# Design review of a nanobody against the Caenispirillum DUF6898 domain-containing protein

Target, the DUF6898 domain-containing protein from Caenispirillum: MAARQPGDVLFEITYQGNVARCSAIDVATNTEVSIVAPATYSRFTLQQNALRKLNRALEAKGQGGR

Starting nanobody, numbered sequentially along the chain: EVQLVESGGGLVQPGGSLRLSCVGSGRTSDILSMGWYRQAPGQEPEFLARIYLDGVIDYADSVKGRFTISRDLAKSTVYLQMDYLKPEDTAVYYCNAFDASRSRYAWGQGTQVTVSS

Co-folded model of the target and the binder:
Amino acid sequence: MAARQPGDVLFEITYQGNVARCSAIDVATNTEVSIVAPATYSRFTLQQNALRKLNRALEAKGQGGR
Amino acid sequence: EVQLVESGGGLVQPGGSLRLSCVGSGRTSDILSMGWYRQAPGQEPEFLARIYLDGVIDYADSVKGRFTISRDLAKSTVYLQMDYLKPEDTAVYYCNAFDASRSRYAWGQGTQVTVSS
Repeated sequence: MAARQPGDVLFEITYQGNVARCSAIDVATNTEVSIVAPATYSRFTLQQNALRKLNRALEAKGQGGR
Repeated sequence: EVQLVESGGGLVQPGGSLRLSCVGSGRTSDILSMGWYRQAPGQEPEFLARIYLDGVIDYADSVKGRFTISRDLAKSTVYLQMDYLKPEDTAVYYCNAFDASRSRYAWGQGTQVTVSS
């Protein structure tokens, strides 16, 4: 797979009270997005939502988060 | 680590249909999404469809209405139904899966689809 493929993505989850923030960073482009959700969401749900937001942001830049 | 194997490619006439399969094996417990891409010679890879763990589906506009992604969780398998195929759909079709434990995508080997008279 060559350039313009989805690549490595780093996640960070932080909790404060009943709220979680999950950030996703596309390593190749340094594009970062965050979502805020109830702290009762599973890690996978938080990461999945952040990943989806990241893919949409990459598409908006005309690069395609493909 | 997860391994992905595509199948179902082949030669088909314009207007025909094919159904691709992608079987995942190994550690699949951390997979957040599975999807399909294609690449024709001399072109950049093109996103086609993706299904997330919660069942949300994204399609590229170029294939919406003709291609349908689906899955069978019990078999760790994702499918791509391709209808009304055109010569411009000729490409190698790749399955991928985002593996959260490795922070990267795993890719299959690809399966050739050729649409020609």

Nothing was measured in a laboratory; all structures and effects on binding are computed predictions.

## Trial 1: Positions 30, 52 and 105

The starting binder, as the first parent, received D to S at position 30, Y to A at position 52 and Y to Q at position 105. It ranked worse, and the swaps were dropped. Binder Y52 had rested against target Q48, L51 and R52 and hydrogen-bonded to N55, while Y105 lay on target P6 and D30 grazed target F44. The variant could not be placed reliably. Losing the aromatic rings was a plausible cause, but no swap was isolated.

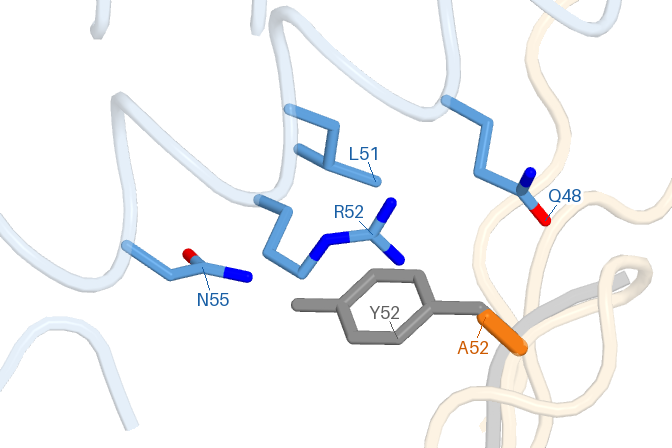
Y to A at position 52, overlaid on the parent's pose, with the old side chain gray, the new one orange and target Q48, L51, R52 and N55 blue. Only one of the repeated predictions is pictured each time, with dashes for its possible hydrogen bonds; a bond that most other predictions lack is treated as absent in the text.

## Trial 2: Position 33

With S to A at position 33, the design ranked far better and became the parent. This CDR1 serine had only brushed target L51, and alanine made no lasting contact, although binder R104 now met target D8. Direct contacts did not explain so large a gain; removing the hydroxyl may have helped the loops settle.

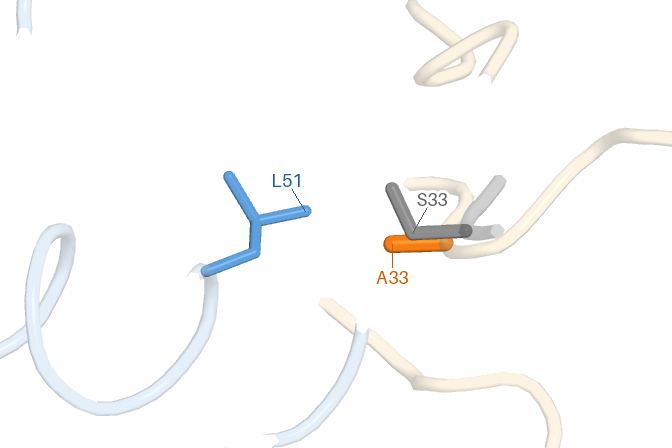
S to A at position 33, beside target L51.

## Trial 3: Position 50

R to Y at position 50 was strongly disfavored by the calculation, so the parent stood. Both side chains lay against target N55 from CDR2, leaving the drop unexplained by contacts. The charge or flexibility of arginine may have mattered.

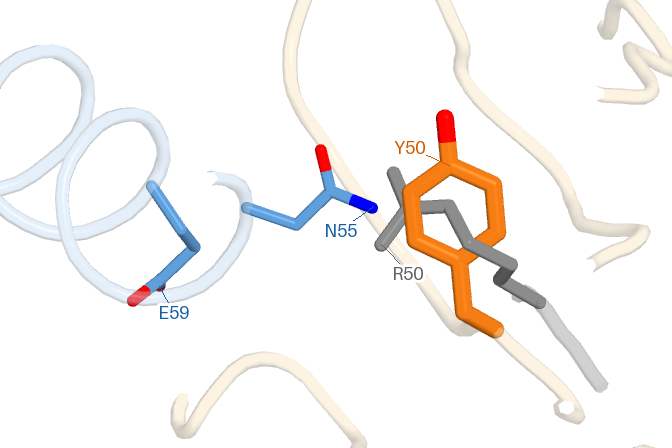
R to Y at position 50, with target N55 and E59.

## Trial 4: Position 105

Y to W at position 105 left the ranking essentially unchanged and was not kept. The CDR3 tyrosine had covered target P6 and G7 and hydrogen-bonded to N55. Tryptophan gave up P6 and N55, but reached target L51 and formed a backbone hydrogen bond with G7. Binder L53 also replaced D30 against target F44. The gains and losses apparently cancelled.

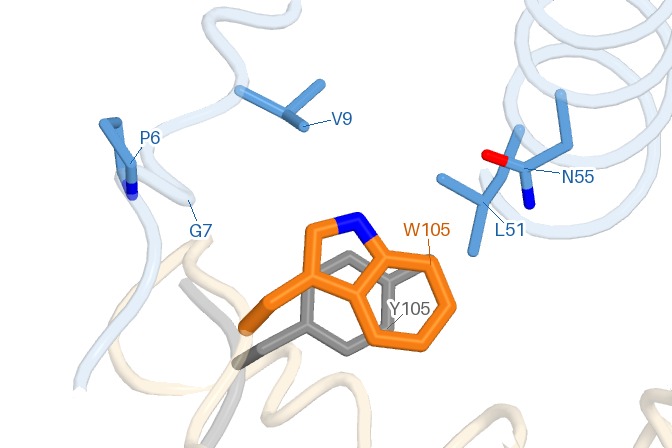
Y to W at position 105, with target P6, G7, V9, L51 and N55.

## Trial 5: Position 56

After V to D at position 56, the modelled interaction got weaker, and valine stayed. Aspartate preserved this CDR2 residue's contact with target R52 and added a salt bridge to it. Binder D54 already paired with that arginine, so another carboxylate between D54 and D58 may have cost more in repulsion and lost hydration than it returned.

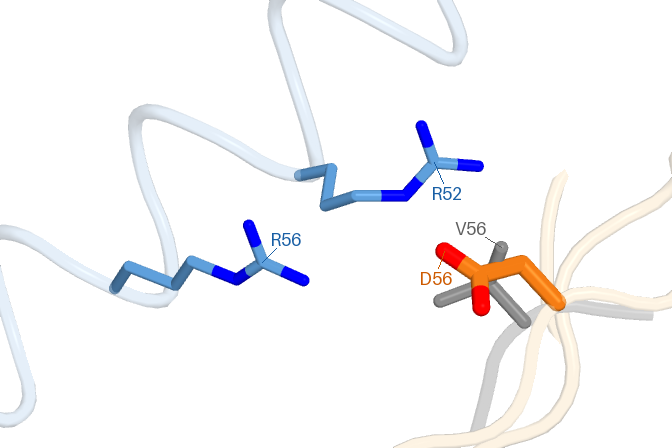
V to D at position 56, with target R52 and R56.

## Trial 6: Position 58

D to M at position 58 ranked far worse and was discarded. The CDR2 aspartate had formed a salt bridge with target R56, which neutral methionine could not replace. No dependable pose emerged, suggesting that this charge pair helped anchor the binder.

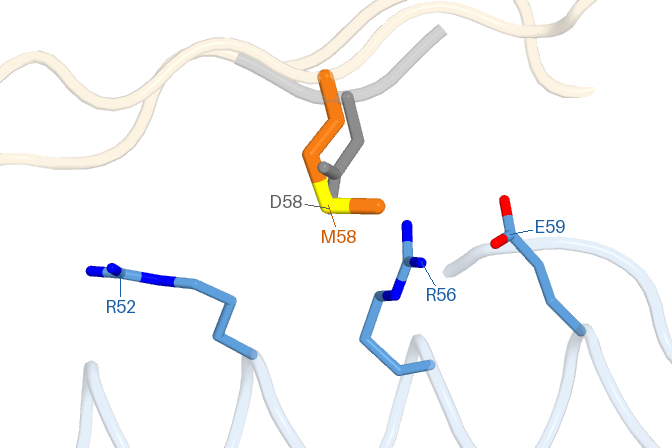
D to M at position 58, with target R52, R56 and E59.

## Trial 7: Positions 32, 53 and 100

This trial combined L to F at position 32, L to K at position 53 and A to L at position 100. The calculation disfavored the set, and the parent remained. Binder F32 added target Q48 to the existing F44 and Q47 contacts, and L100 in CDR3 reached target F11 and F44. However, binder positions 53 and 54 lost their backbone hydrogen bonds to target Q48, and D30 left target F44. The extra nonpolar contact may not have repaid those losses, though the individual swaps could not be judged.

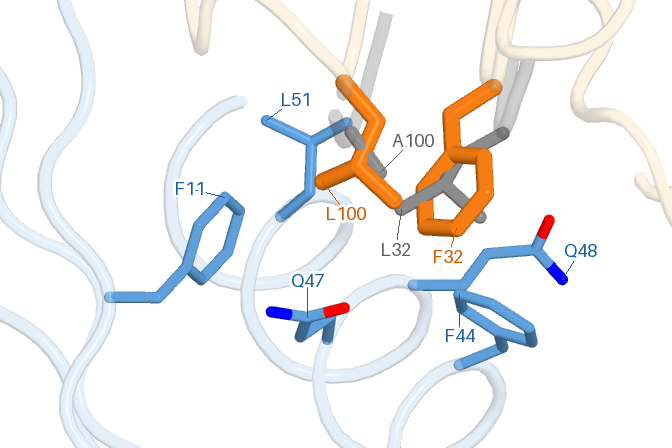
L to F at position 32 and A to L at position 100, with target F11, F44, Q47, Q48 and L51.

## Trial 8: Position 53

L to M at position 53 made the modelled interaction stronger and was carried forward. Methionine kept the CDR2 backbone hydrogen bond to target Q48 and also lay against F44. Binder D30 lost its F44 contact, and D54 lost a hydrogen bond to Q48 while retaining the one from its backbone. A flexible, sulfur-containing side chain suits an aromatic ring, which may have outweighed these losses.

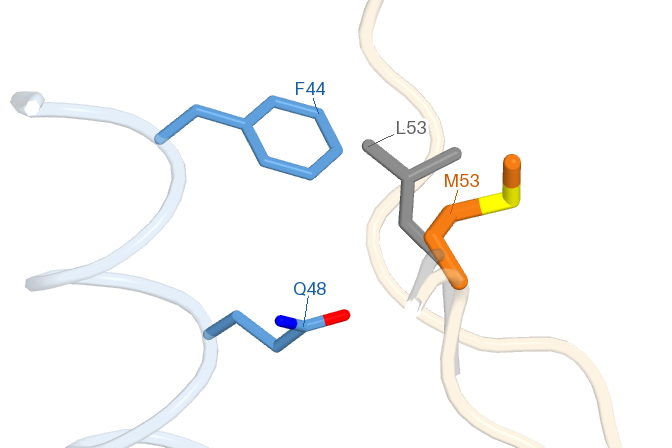
L to M at position 53, with target F44 and Q48.

## Trial 9: Position 34

The calculation was indifferent to M to R at position 34, and the parent was retained. Neither residue at this CDR1 position engaged the target consistently. Binder P45 merely shifted its contact from target R4 to Q5.

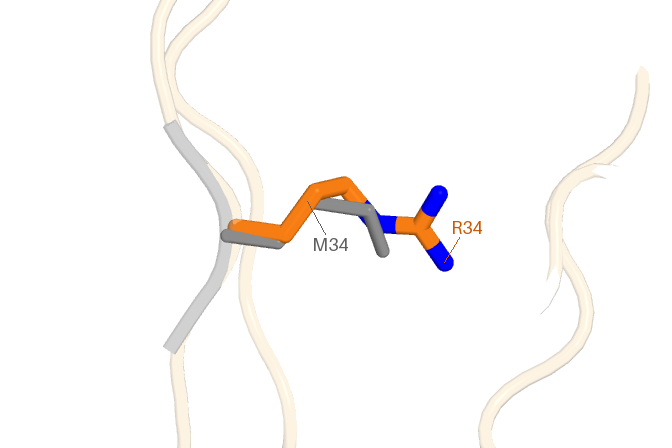
M to R at position 34, with no target residue near enough to show.

## Trial 10: Positions 32, 54 and 58

Together, L to A at position 32, D to Y at position 54 and D to Y at position 58 ranked far worse and were rejected. Binder L32 had fitted against target F44, Q47, Q48 and L51, while D54 and D58 had paired with target R52 and R56, respectively. The variant had no trustworthy pose, plausibly because it shed a nonpolar anchor and both acids at once.

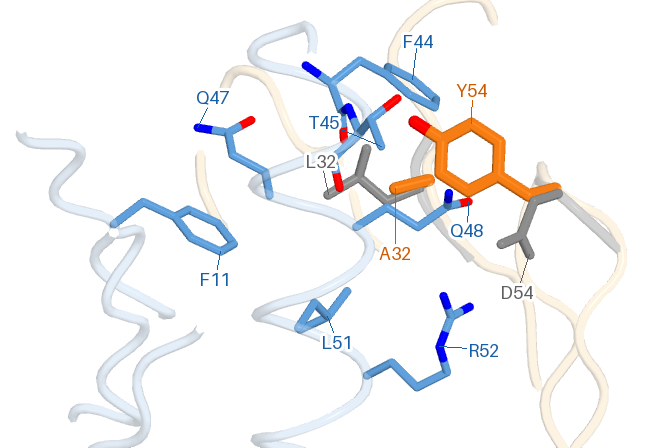
D to Y at position 54 and L to A at position 32, overlaid on the parent's pose, with target F11, F44, T45, Q47, Q48, L51 and R52.

## Trial 11: Positions 56, 58 and 105

The swaps were V to W at position 56, D to A at position 58 and Y to T at position 105. The modelled interaction became much weaker, and none was kept. Binder W56 still met target R52, but A58 lost the salt bridge to target R56. Binder T105 gave up target P6 and N55 and only skimmed G7 and R66. New contacts from binder Y37, R50 and F98 to the target's terminal G65 and R66 did not compensate. The missing acid probably contributed, as in trial 6.

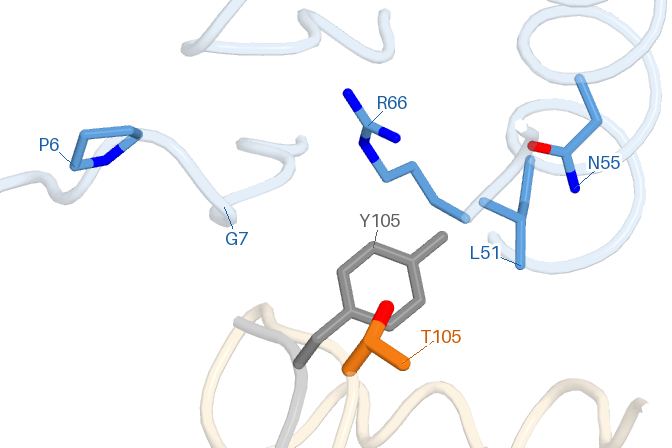
Y to T at position 105, with target P6, G7, L51, N55 and R66.

## Trial 12: Position 52

On its own, Y to I at position 52 was heavily disfavored, so tyrosine stayed. It had spanned target Q48, L51 and R52 and hydrogen-bonded to N55; with isoleucine, the binder's placement was uncertain. Nonpolar character alone seemed insufficient, and, in line with trial 1, the site appeared to need the ring, its hydroxyl or both.

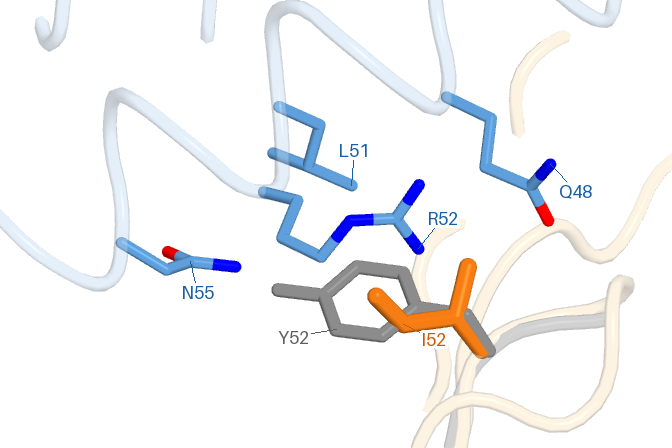
Y to I at position 52, overlaid on the parent's pose, with target Q48, L51, R52 and N55.

## Trial 13: Positions 32, 102 and 103

A variant with L to M at position 32, R to N at position 102 and S to T at position 103 ranked better and became the parent. Binder M32 touched the same target residues as leucine, and position 102 still had no stable contact. In CDR3, T103 kept the backbone pairing with target V9, added a side-chain hydrogen bond to that backbone and met target F11. Binder A100 also reached target F44. Threonine's hydroxyl and methyl seemed well matched to this strand, but the gain belonged to the set.

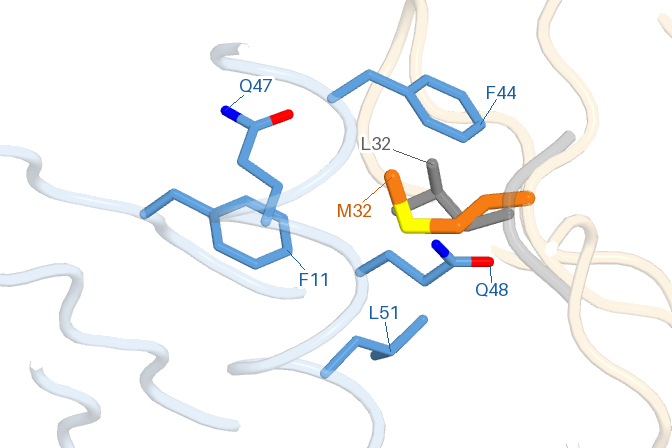
L to M at position 32, with target F11, F44, Q47, Q48 and L51.

## Trial 14: Position 54

D to Y at position 54 greatly weakened the modelled interaction and was not adopted. Tyrosine held on to target Q48, touched F44 and hydrogen-bonded to T45. However, the salt bridge to target R52 disappeared, as did binder W107's contact with target Q5. The charge pair appeared to be worth more than the added contacts.

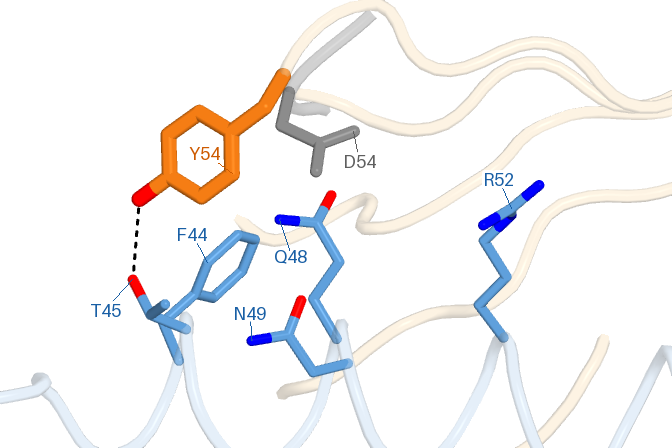
D to Y at position 54, with target F44, T45, Q48, N49 and R52.

## Trial 15: Position 32

The reverse swap, M to L at position 32, ranked far worse, and methionine was retained. Both residues contacted target F44, Q47, Q48 and L51, but with leucine, binder A100 lost target F44. This isolated methionine's value in this parent, although the contacts hardly accounted for its size. The unbranched chain may have fitted more closely and left room for CDR3.

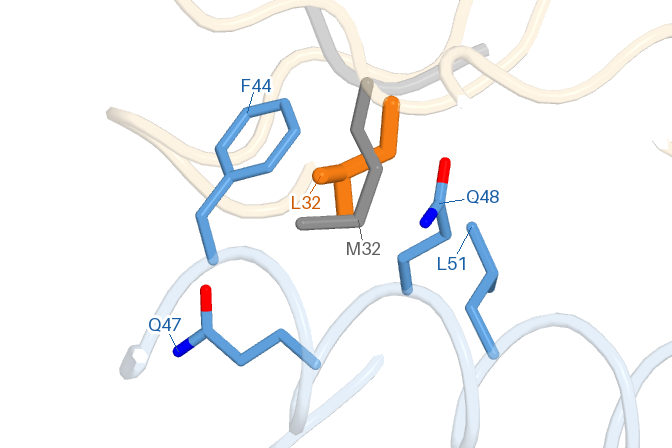
M to L at position 32, with target F44, Q47, Q48 and L51.

## Trial 16: Positions 54, 104 and 105

D to R at position 54 came with R to Y at position 104 and Y to L at position 105. The calculation strongly disfavored them, leaving the parent in place. Binder D54 and R104 had formed salt bridges with target R52 and D8, and binder Y105 had engaged target P6 and N55. No reliable pose was found. Placing a positive charge near target R52 probably hurt, but its share was not separable.

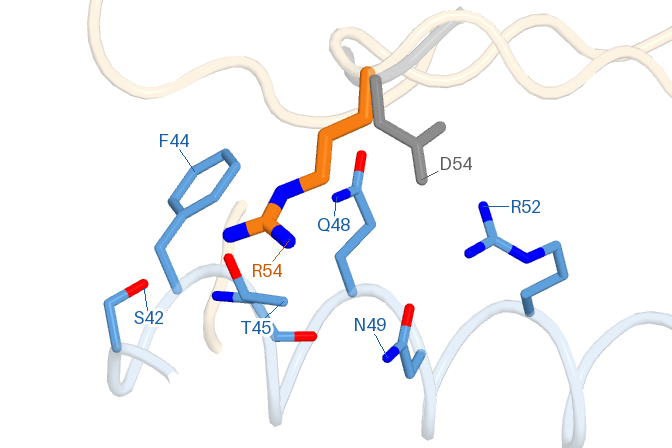
D to R at position 54, overlaid on the parent's pose, with target S42, F44, T45, Q48, N49 and R52.

## Trial 17: Position 32

With M to V at position 32, the modelled interaction got much weaker, and the swap was dropped. Valine still touched target F44 and Q48 but no longer Q47 or L51, and binder T103 lost its hydrogen bonds to target V9. As with leucine, a branched residue here seemed to unsettle CDR3.

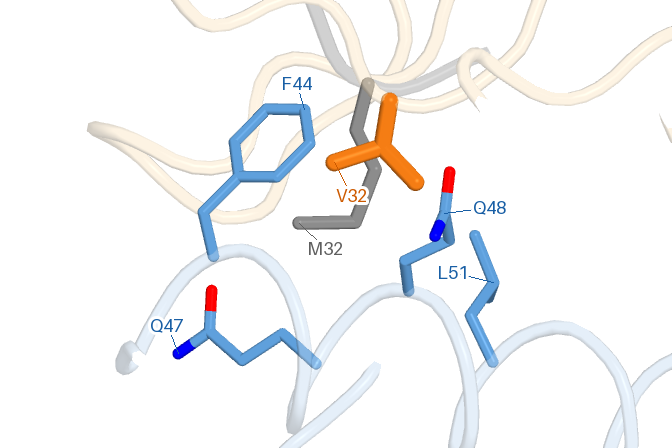
M to V at position 32, with target F44, Q47, Q48 and L51.

## Trial 18: Positions 30, 96 and 103

Combining D to G at position 30, N to R at position 96 and T to I at position 103 gave a design that ranked far worse and was set aside. Binder G30 lost a marginal touch on target F44, and R96 traded one on target P6 for hydrogen bonds to the backbone of G65 and R66. Binder I103 lay against target V9 and F11 without threonine's hydrogen bonds. The pose moved: binder D54 gained a hydrogen bond to target Q48, but A100, Y105 and W107 lost target F44, P6 and Q5, respectively. Lost strand pairing or a pull toward the target's tail could have been responsible.

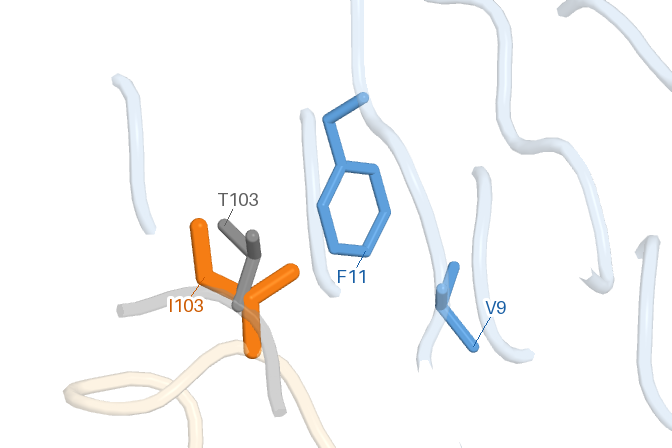
T to I at position 103, with target V9 and F11.

## The resulting design

The trial 13 design was the best overall, ranking far better than the start with a confidently predicted interface. It carried L to M at position 32, S to A at position 33, L to M at position 53, R to N at position 102 and S to T at position 103.

Final sequence: EVQLVESGGGLVQPGGSLRLSCVGSGRTSDIMAMGWYRQAPGQEPEFLARIYMDGVIDYADSVKGRFTISRDLAKSTVYLQMDYLKPEDTAVYYCNAFDASNTRYAWGQGTQVTVSS

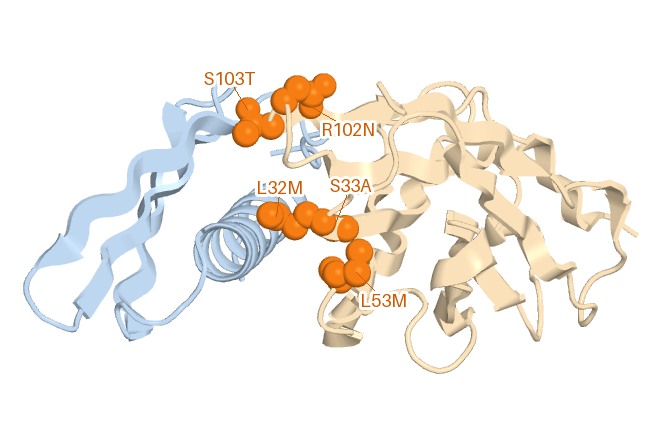
The final complex, with the target pale blue, the binder pale orange and side chains changed from the start as orange spheres.

## What this target wants from a binder

Against the target's helical patch of F44, Q47, Q48 and L51, the predictions favored flexible methionines at binder positions 32 and 53, with alanine at 33. Further along, they favored binder Y52 and R50 beside target N55, and aspartates at 54 and 58 facing target R52 and R56, with valine between them at 56.

Near the target's N terminus, the preferred design placed binder F98 and T103 against target V9 and F11, R104 opposite target D8, and the aromatic Y37, Y105 and W107 around target P6. Of these positions, only 105 was varied alone, and it tolerated tryptophan.

The predictions argued against removing either aspartate, adding another at 56, putting leucine or valine at 32, replacing R50 with tyrosine or giving up Y52. Extra contacts, including those to the target's tail, did not rescue variants that lost the salt bridges or the backbone hydrogen bonds to target Q48 and V9.